Researcher: The target is molybdopterin-guanine dinucleotide biosynthesis protein A from Microbacteriaceae: MLLDAIVLAGGKSSRLSGVPKATLTWRGSTLLQNTIDAVLDAGARRVAVVGPGPDVGPGAAGPDARGPGSQVLFAREDPPFGGPASAVAAGMRALQDLDNSAGHLVLVLACDMPRVAAAVAQLVDAAPLLSRDGLVLLDAAGMRQPLAAVYGRSALADAVDGLRASSRLDGASMRSLISVLDLVELPDGRESTRDVDTWEDASAFGIERPDDTLPTSETLPTSNTLPTREGVDHE

The starting design is a 74-residue minibinder: SPRYRPLTEEEKARLDREFARFIREKGIKTVSGGVVLSDLTPEERRQVVRFWLEYNGMEPDEEYIDRMARHLAQ

Backbone model:
Amino acid sequence: MLLDAIVLAGGKSSRLSGVPKATLTWRGSTLLQNTIDAVLDAGARRVAVVGPGPDVGPGAAGPDARGPGSQVLFAREDPPFGGPASAVAAGMRALQDLDNSAGHLVLVLACDMPRVAAAVAQLVDAAPLLSRDGLVLLDAAGMRQPLAAVYGRSALADAVDGLRASSRLDGASMRSLISVLDLVELPDGRESTRDVDTWEDASAFGIERPDDTLPTSETLPTSNTLPTREGVDHE
Amino acid sequence: SPRYRPLTEEEKARLDREFARFIREKGIKTVSGGVVLSDLTPEERRQVVRFWLEYNGMEPDEEYIDRMARHLAQ
């Protein structure tokens, strides 16, 4: 069974003063690195990290890099800030793995869960018994966590294609994306899906707020005029 | 910890062009819109991390860049 991962490092972080969640430090590592380590330790062959970032440009495209070990890829959201379903689609495209075996599984994780290693362990332990389109953790309130889940690659690709074909991918929620999937629900037995969304959350985990050295949203720096983004520079 | 300063759209567009040039000039292989970080030299990986941090409004600290680049190398 081949396992890949998509790690979502994006989002506006509006309740964290715009500070990217991926860069918050918990116990000496960033939340992003903590999540990457969790999926690599679980045996992910390739990890697509999807977030805001500079464009690689079409002229940079070359033969797929294919190493003998696990690989980490950094991929841009496309479109930028297109929401979580669009970010998953970008991750699927970046993973562009010609091995289309039915045994392919894809972990899909946000990077805002400090205890993500326990979430990944629960998902991977249950995955060999999976006979449906995916396995999603439930939080303590019984709510599906679509960004703490493992999906069949083909099923996830078909769901993405469905939204794209109806012009609904940009701005789509994960709820919309997974609505067509037949998912097994697994209660989170380790409180591993608790996430960081506010500075109160961060404080509860012992994550230090950068505001000891930076402006905060309470005193938002005045942004200068934001020029309309010109078309993506392609070379 | 790195400082945060949001970028203007013009600054982001400049970083897009600079990054695309860097990828092209170094002959860095890509996969469908992504950069394979584990295939890079240590210096190339540091530069990719720097571009990512700057694009996200972070003021790079060399120690932070080094630590992140090492972790992303596997």

How does it sit?

Modeller: A binder loop pairs its backbone with a target strand at V72 and F74. The binder's first two helices gather around the target's P52 to V56 loop, and its third reaches Q33. These structures are models, and every binding effect comes from scoring them, with nothing measured.

Researcher: With that design as the reference, take binder mutations Y to H at position 4, L to I at 7, S to A at 32 and Y to L at 55. Y4 touches target G18 and P20, S32 meets R93, Y55 covers P52 to P54, and L7 has no steady partner.

Modeller: The variant is predicted to bind far worse, with no reliable placement. Losing tyrosine rings from proline-rich surfaces may matter, but the mutations cannot be separated.

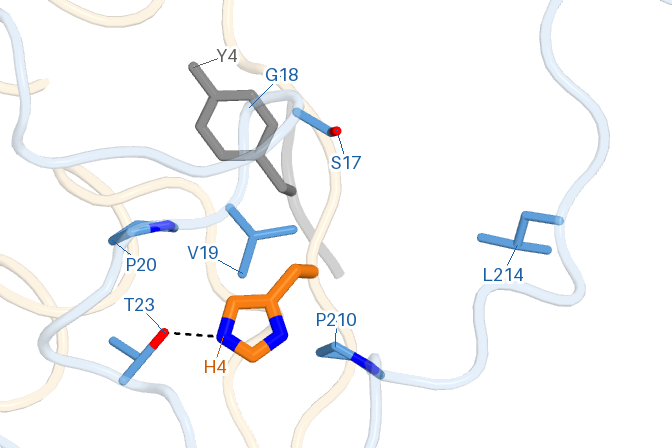
Y to H at position 4 near target G18 and P20, with the old side chain gray, the new one orange and target residues blue. Here and below, any dashes link polar atoms that lie close in one sampled model; some don't hold up in repeat predictions, and the text doesn't count them.

Researcher: What about A to F at position 13, I to N at 28 and L to S at 37? Only L37 has steady contacts, pairing with target V72 and resting on F74.

Modeller: It comes out far behind in the prediction, and its position is uncertain. Serine could keep the backbone bond but offers F74 little nonpolar surface. The other mutations might disturb the binder's fold.

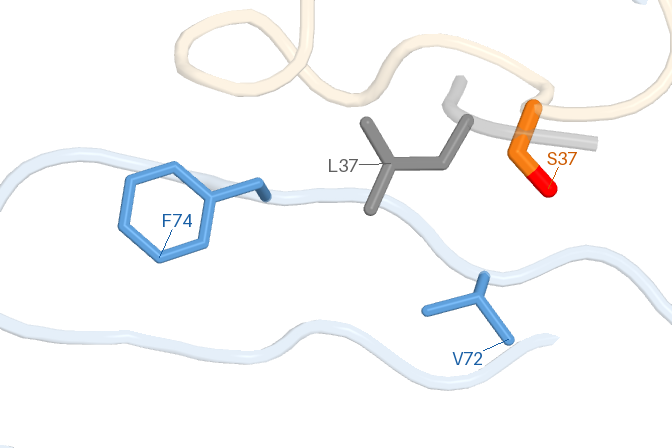
L to S at position 37, laid onto the reference pose beside target V72 and F74.

Researcher: And R to K at position 17? That first-helix arginine makes no lasting target contact.

Modeller: The prediction is essentially unchanged, so the reference stays. Lysine also finds no steady partner, and keeping the charge away from the interface probably alters little.

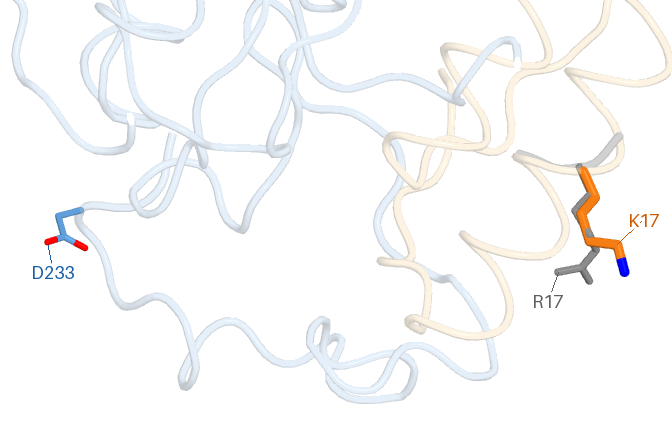
R to K at position 17, with target D233.

Researcher: Consider R to E at position 3, D to H at 16, A to N at 20 and L to F at 37. Binder D16 hydrogen-bonds to target D55's backbone, and L37 lies against F74. R3 grazes T213, and A20 grazes D55 to G57.

Modeller: The modelled interaction gets much weaker, with no convincing pose. Histidine may disrupt the hydrogen bond, or phenylalanine may crowd the strand, though neither is tested alone.

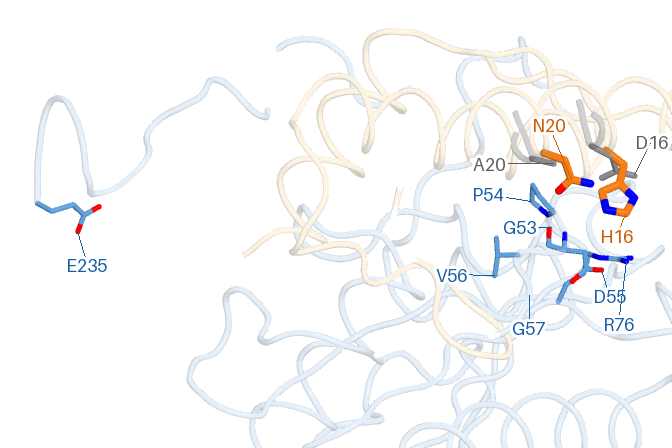
D to H at position 16 and A to N at 20, near target P54 to G57.

Researcher: What of E to L at position 10, R to W at 17 and V to A at 35? The first two lack steady contacts, while V35 pairs with target F74's backbone.

Modeller: That variant is far inferior by the score and cannot be placed confidently. Alanine favors an extended backbone less than valine, which might loosen the pairing. The new hydrophobic helix residues could also contribute.

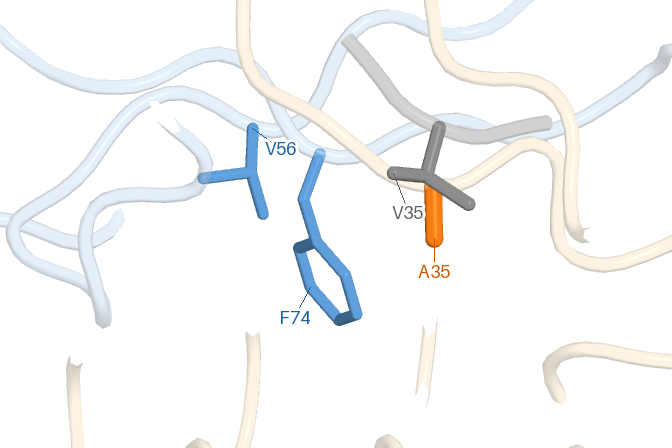
V to A at position 35, near target V56 and F74.

Researcher: Suppose we combine F to D at position 19, K to Y at 29 and V to F at 35. Binder F19 rests on target P54, D55 and V56, K29 brushes P63, and V35 pairs with F74.

Modeller: This is predicted to weaken binding sharply, and no dependable pose emerges. Aspartate would replace a nonpolar ring with negative charge beside target D55, one plausible cause among these mutations.

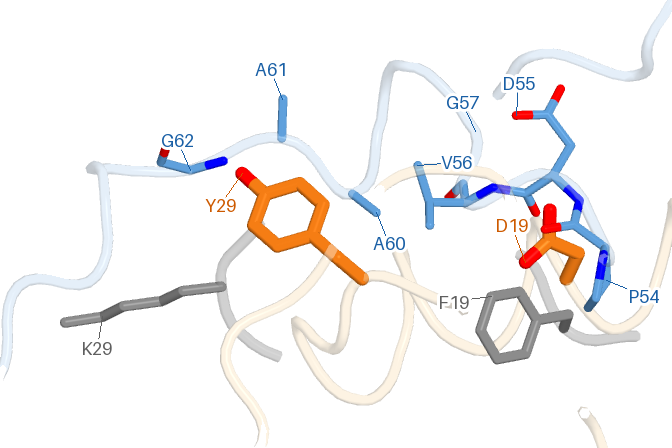
K to Y at position 29 and F to D at 19, laid onto the reference pose near target P54 to V56 and A60 to G62.

Researcher: How about V to D at position 36 alone? That loop valine contacts target L73.

Modeller: It is predicted to bind worse, and the placement becomes doubtful. A charged carboxylate is probably a poor neighbor for leucine.

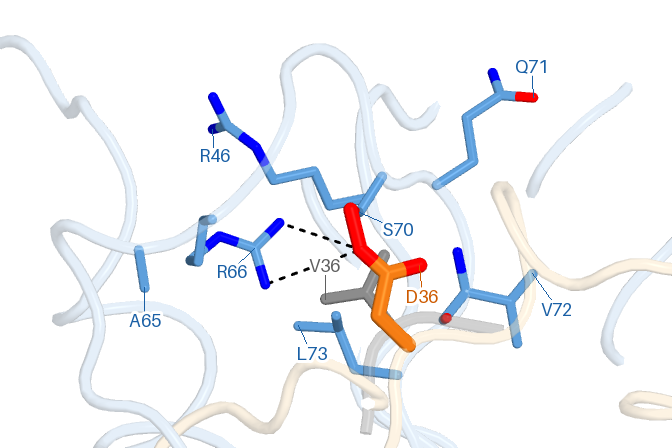
V to D at position 36, near target Q71, V72 and L73.

Researcher: And F to K at position 19, replacing the ring over target P54 to V56?

Modeller: It falls far behind in the prediction, without a trustworthy pose. This mutation stands alone, so the position itself matters. Although target D55 is acidic, the patch seems to need a broad nonpolar face more than an opposite charge.

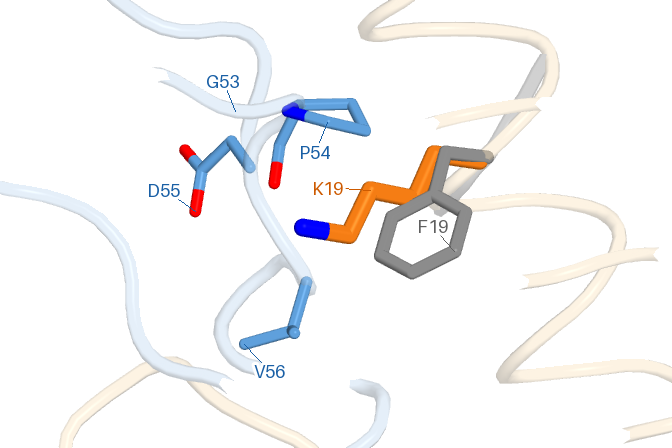
F to K at position 19, laid onto the reference pose beside target P54, D55 and V56.

Researcher: What about W to Y at position 52? This second-helix tryptophan touches target T23 and F74 and hydrogen-bonds to P52's backbone.

Modeller: The variant is predicted to bind better and becomes the reference. Tyrosine lies against G53 and F74, without the P52 bond, and binder L72 now reaches target I36. The smaller ring may let the helices settle differently, but the contacts give no clear explanation.

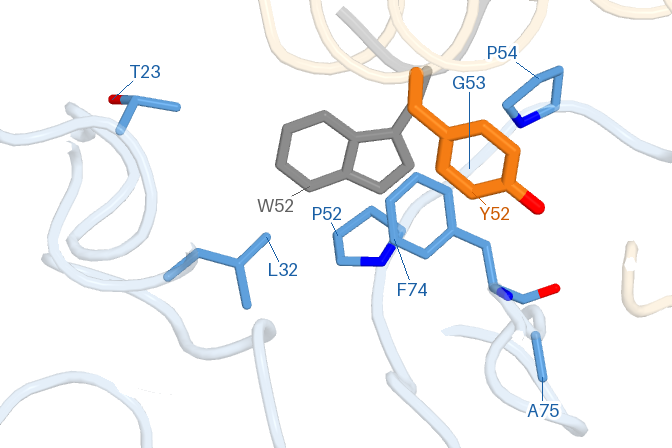
W to Y at position 52, near target T23, P52, G53 and F74.

Researcher: From there, take L to M at position 37, Y to W at 52 and Y to S at 64. L37 touches target V72 and F74, Y52 meets G53 and F74, and Y64 rests on T30.

Modeller: The modelled interaction gets stronger, making this the reference. M37 keeps the V72 backbone bond and F74 contact. W52 regains its P52 bond and touches A22, T23, L32 and F74, while S64 has no steady partner. Binder M68 also reaches F74, and H71 hydrogen-bonds to Q33. Since tryptophan merely returns, the advantage over the start lies with positions 37 and 64, perhaps through repacking around target F74.

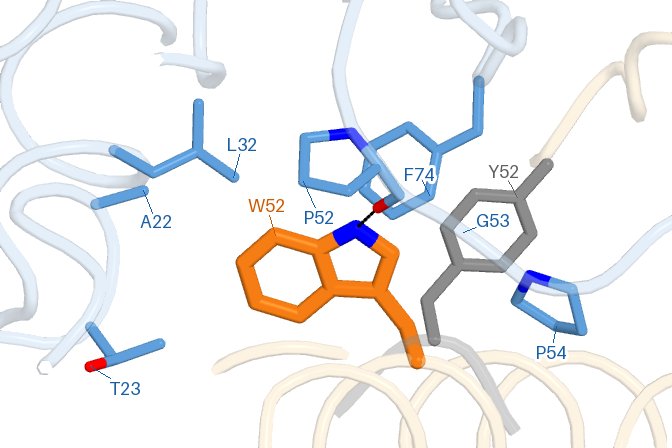
Y to W at position 52, near target A22, T23, L32, P52 and F74.

Researcher: What happens with S to I at position 1, Y to K at 55 and Q to N at 74? Binder Y55 covers target P52 to P54, while S1 and Q74 only skim E208 and L40.

Modeller: Predicted binding is much worse, and the pose is unresolved. I suspect the lost ring, since lysine offers prolines no flat face, but the terminal mutations cannot be excluded.

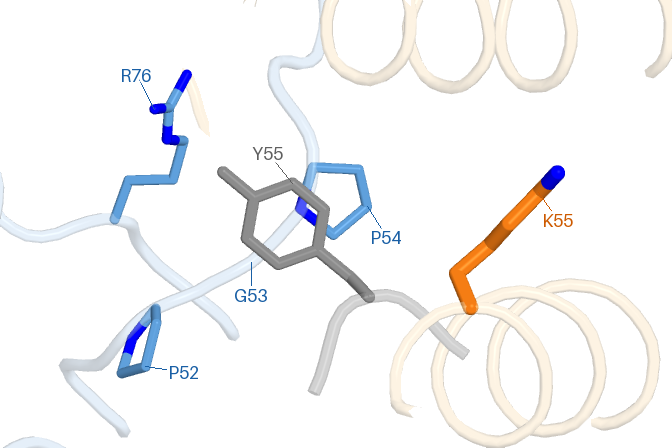
Y to K at position 55, laid onto the reference pose beside target P52, G53 and P54.

Researcher: Take V to I at position 36, N to L at 56 and R to K at 67. V36 lightly touches target A65, V72, L73 and L98. N56 contacts P20 and bonds to P52's backbone, and R67 bonds to G28's.

Modeller: It comes out about level in the prediction, so the reference holds. I36 meets P63 and L98, L56 rests on P20 and P52 without the hydrogen bond, and K67 keeps the G28 bond. Binder M68, H71 and L72 lose contacts, so gains and losses may cancel.

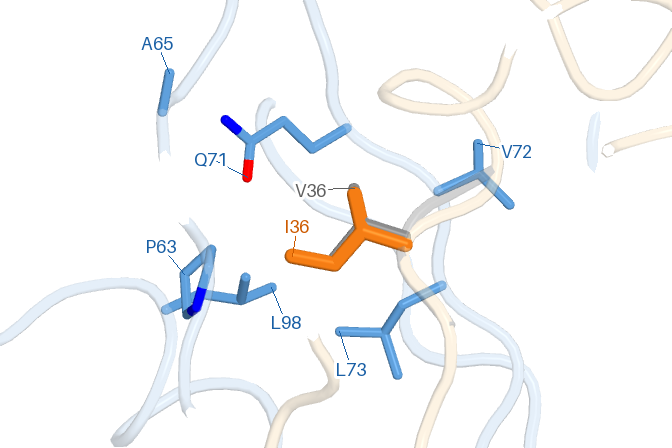
V to I at position 36, near target P63, L73 and L98.

Researcher: And P to M at position 2, G to A at 34, M to V at 37 and N to Q at 56? P2 has a backbone bond with target D211, and G34 skims L73 to A75. M37 engages V72 and F74, and N56 engages P20 and P52.

Modeller: This variant is superior by the score and becomes the reference. A34 sits against L73 and A75, and V37 keeps the backbone bond while contacting both V72 and F74. Binder V36 and S38 gain contacts along that strand. M2 and Q56 give up their predecessors' hydrogen bonds, as R67 does with target G28. A snugger strand pairing may outweigh those losses, though no single mutation can take credit.

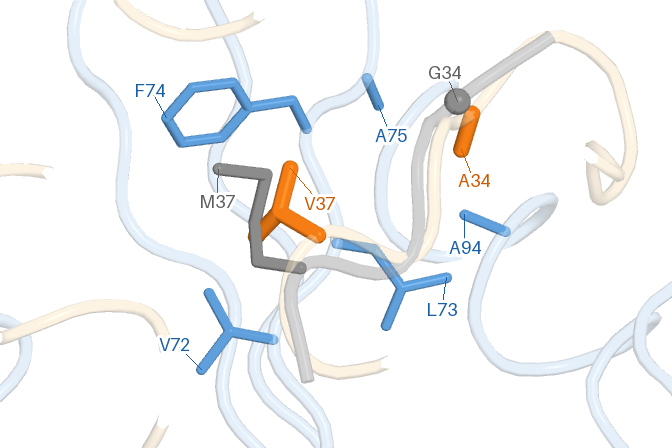
M to V at position 37 and G to A at 34, along target V72 to A75.

Researcher: What about F to I at position 19, where the ring still spans target P54 to V56?

Modeller: It is predicted to weaken binding. Isoleucine reaches only P54, and neighboring contacts shift, with binder T30 leaving target V56. Hydrophobicity alone seems insufficient without the ring's breadth.

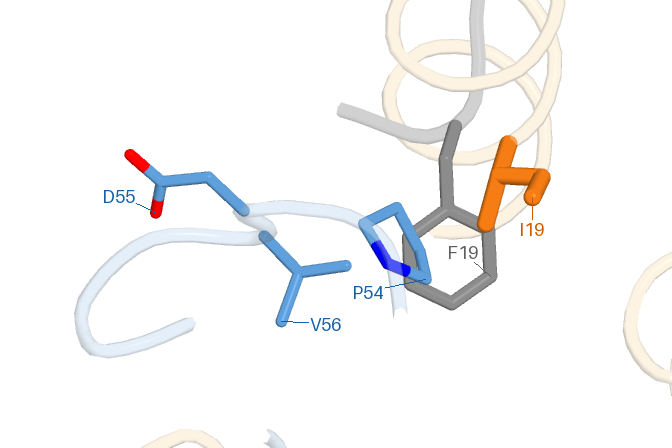
F to I at position 19, beside target P54, D55 and V56.

Researcher: Consider L to Y at position 15, K to H at 29, G to Y at 33 and H to L at 71. K29 rests on target P63. The others touch only lightly: L15 at P54, G33 at V56 and F74, and H71 at Q33 and D37.

Modeller: The variant comes out behind in the prediction. Y33 reaches G57, P58 and R93, and L71 meets Q33, I36 and D37, while Y15 still only grazes P54. H29 leaves P63, and binder F19 loses target D55. Replacing glycine may strain the loop, but the contacts do not settle the cause.

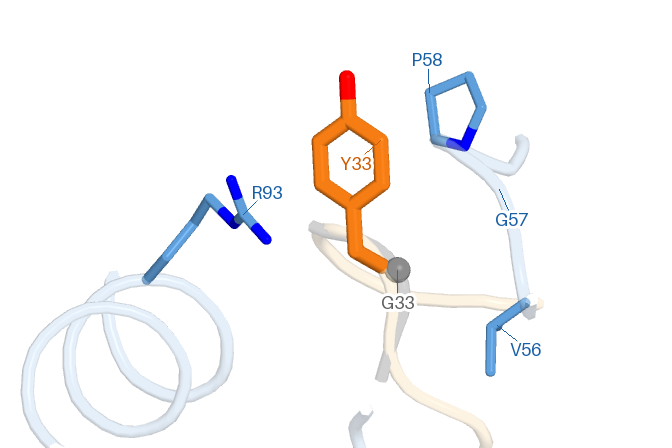
G to Y at position 33, near target V56, G57, P58 and R93.

Researcher: Which design is best overall?

Modeller: The one carrying P to M at position 2, G to A at 34, L to V at 37, N to Q at 56 and Y to S at 64. It is predicted to bind far better than the start, with a confidently modelled interface: SMRYRPLTEEEKARLDREFARFIREKGIKTVSGAVVVSDLTPEERRQVVRFWLEYQGMEPDEESIDRMARHLAQ

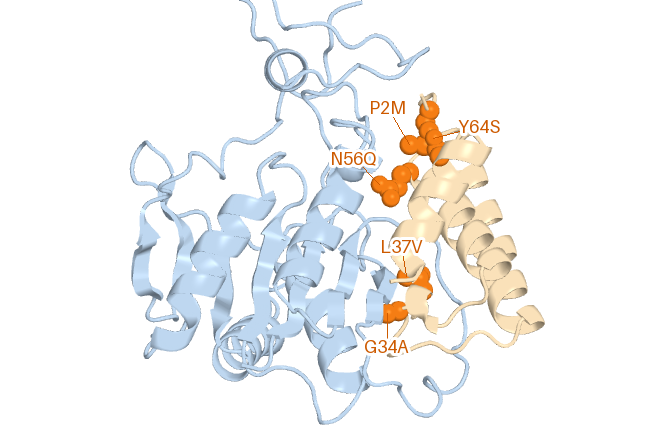
The final complex, with the target pale blue, the binder pale orange and side chains that differ from the start as orange spheres.

Researcher: So what does this target want from a binder?

Modeller: The predictions favor backbone pairing with target V72 and F74 through binder positions 35 and 37, with compact nonpolar side chains from 34 to 37. They also favor aromatic rings around the target's P52 to V56 loop: phenylalanine at 19, tryptophan or tyrosine at 52 and, less certainly, tyrosine at 55. Binder Y4 and D16 retain hydrogen bonds to the backbones of target G18 and D55, though neither is tested alone. Avoid charge at binder positions 19 and 36, and avoid trading the ring at 19 for a smaller hydrophobic side chain.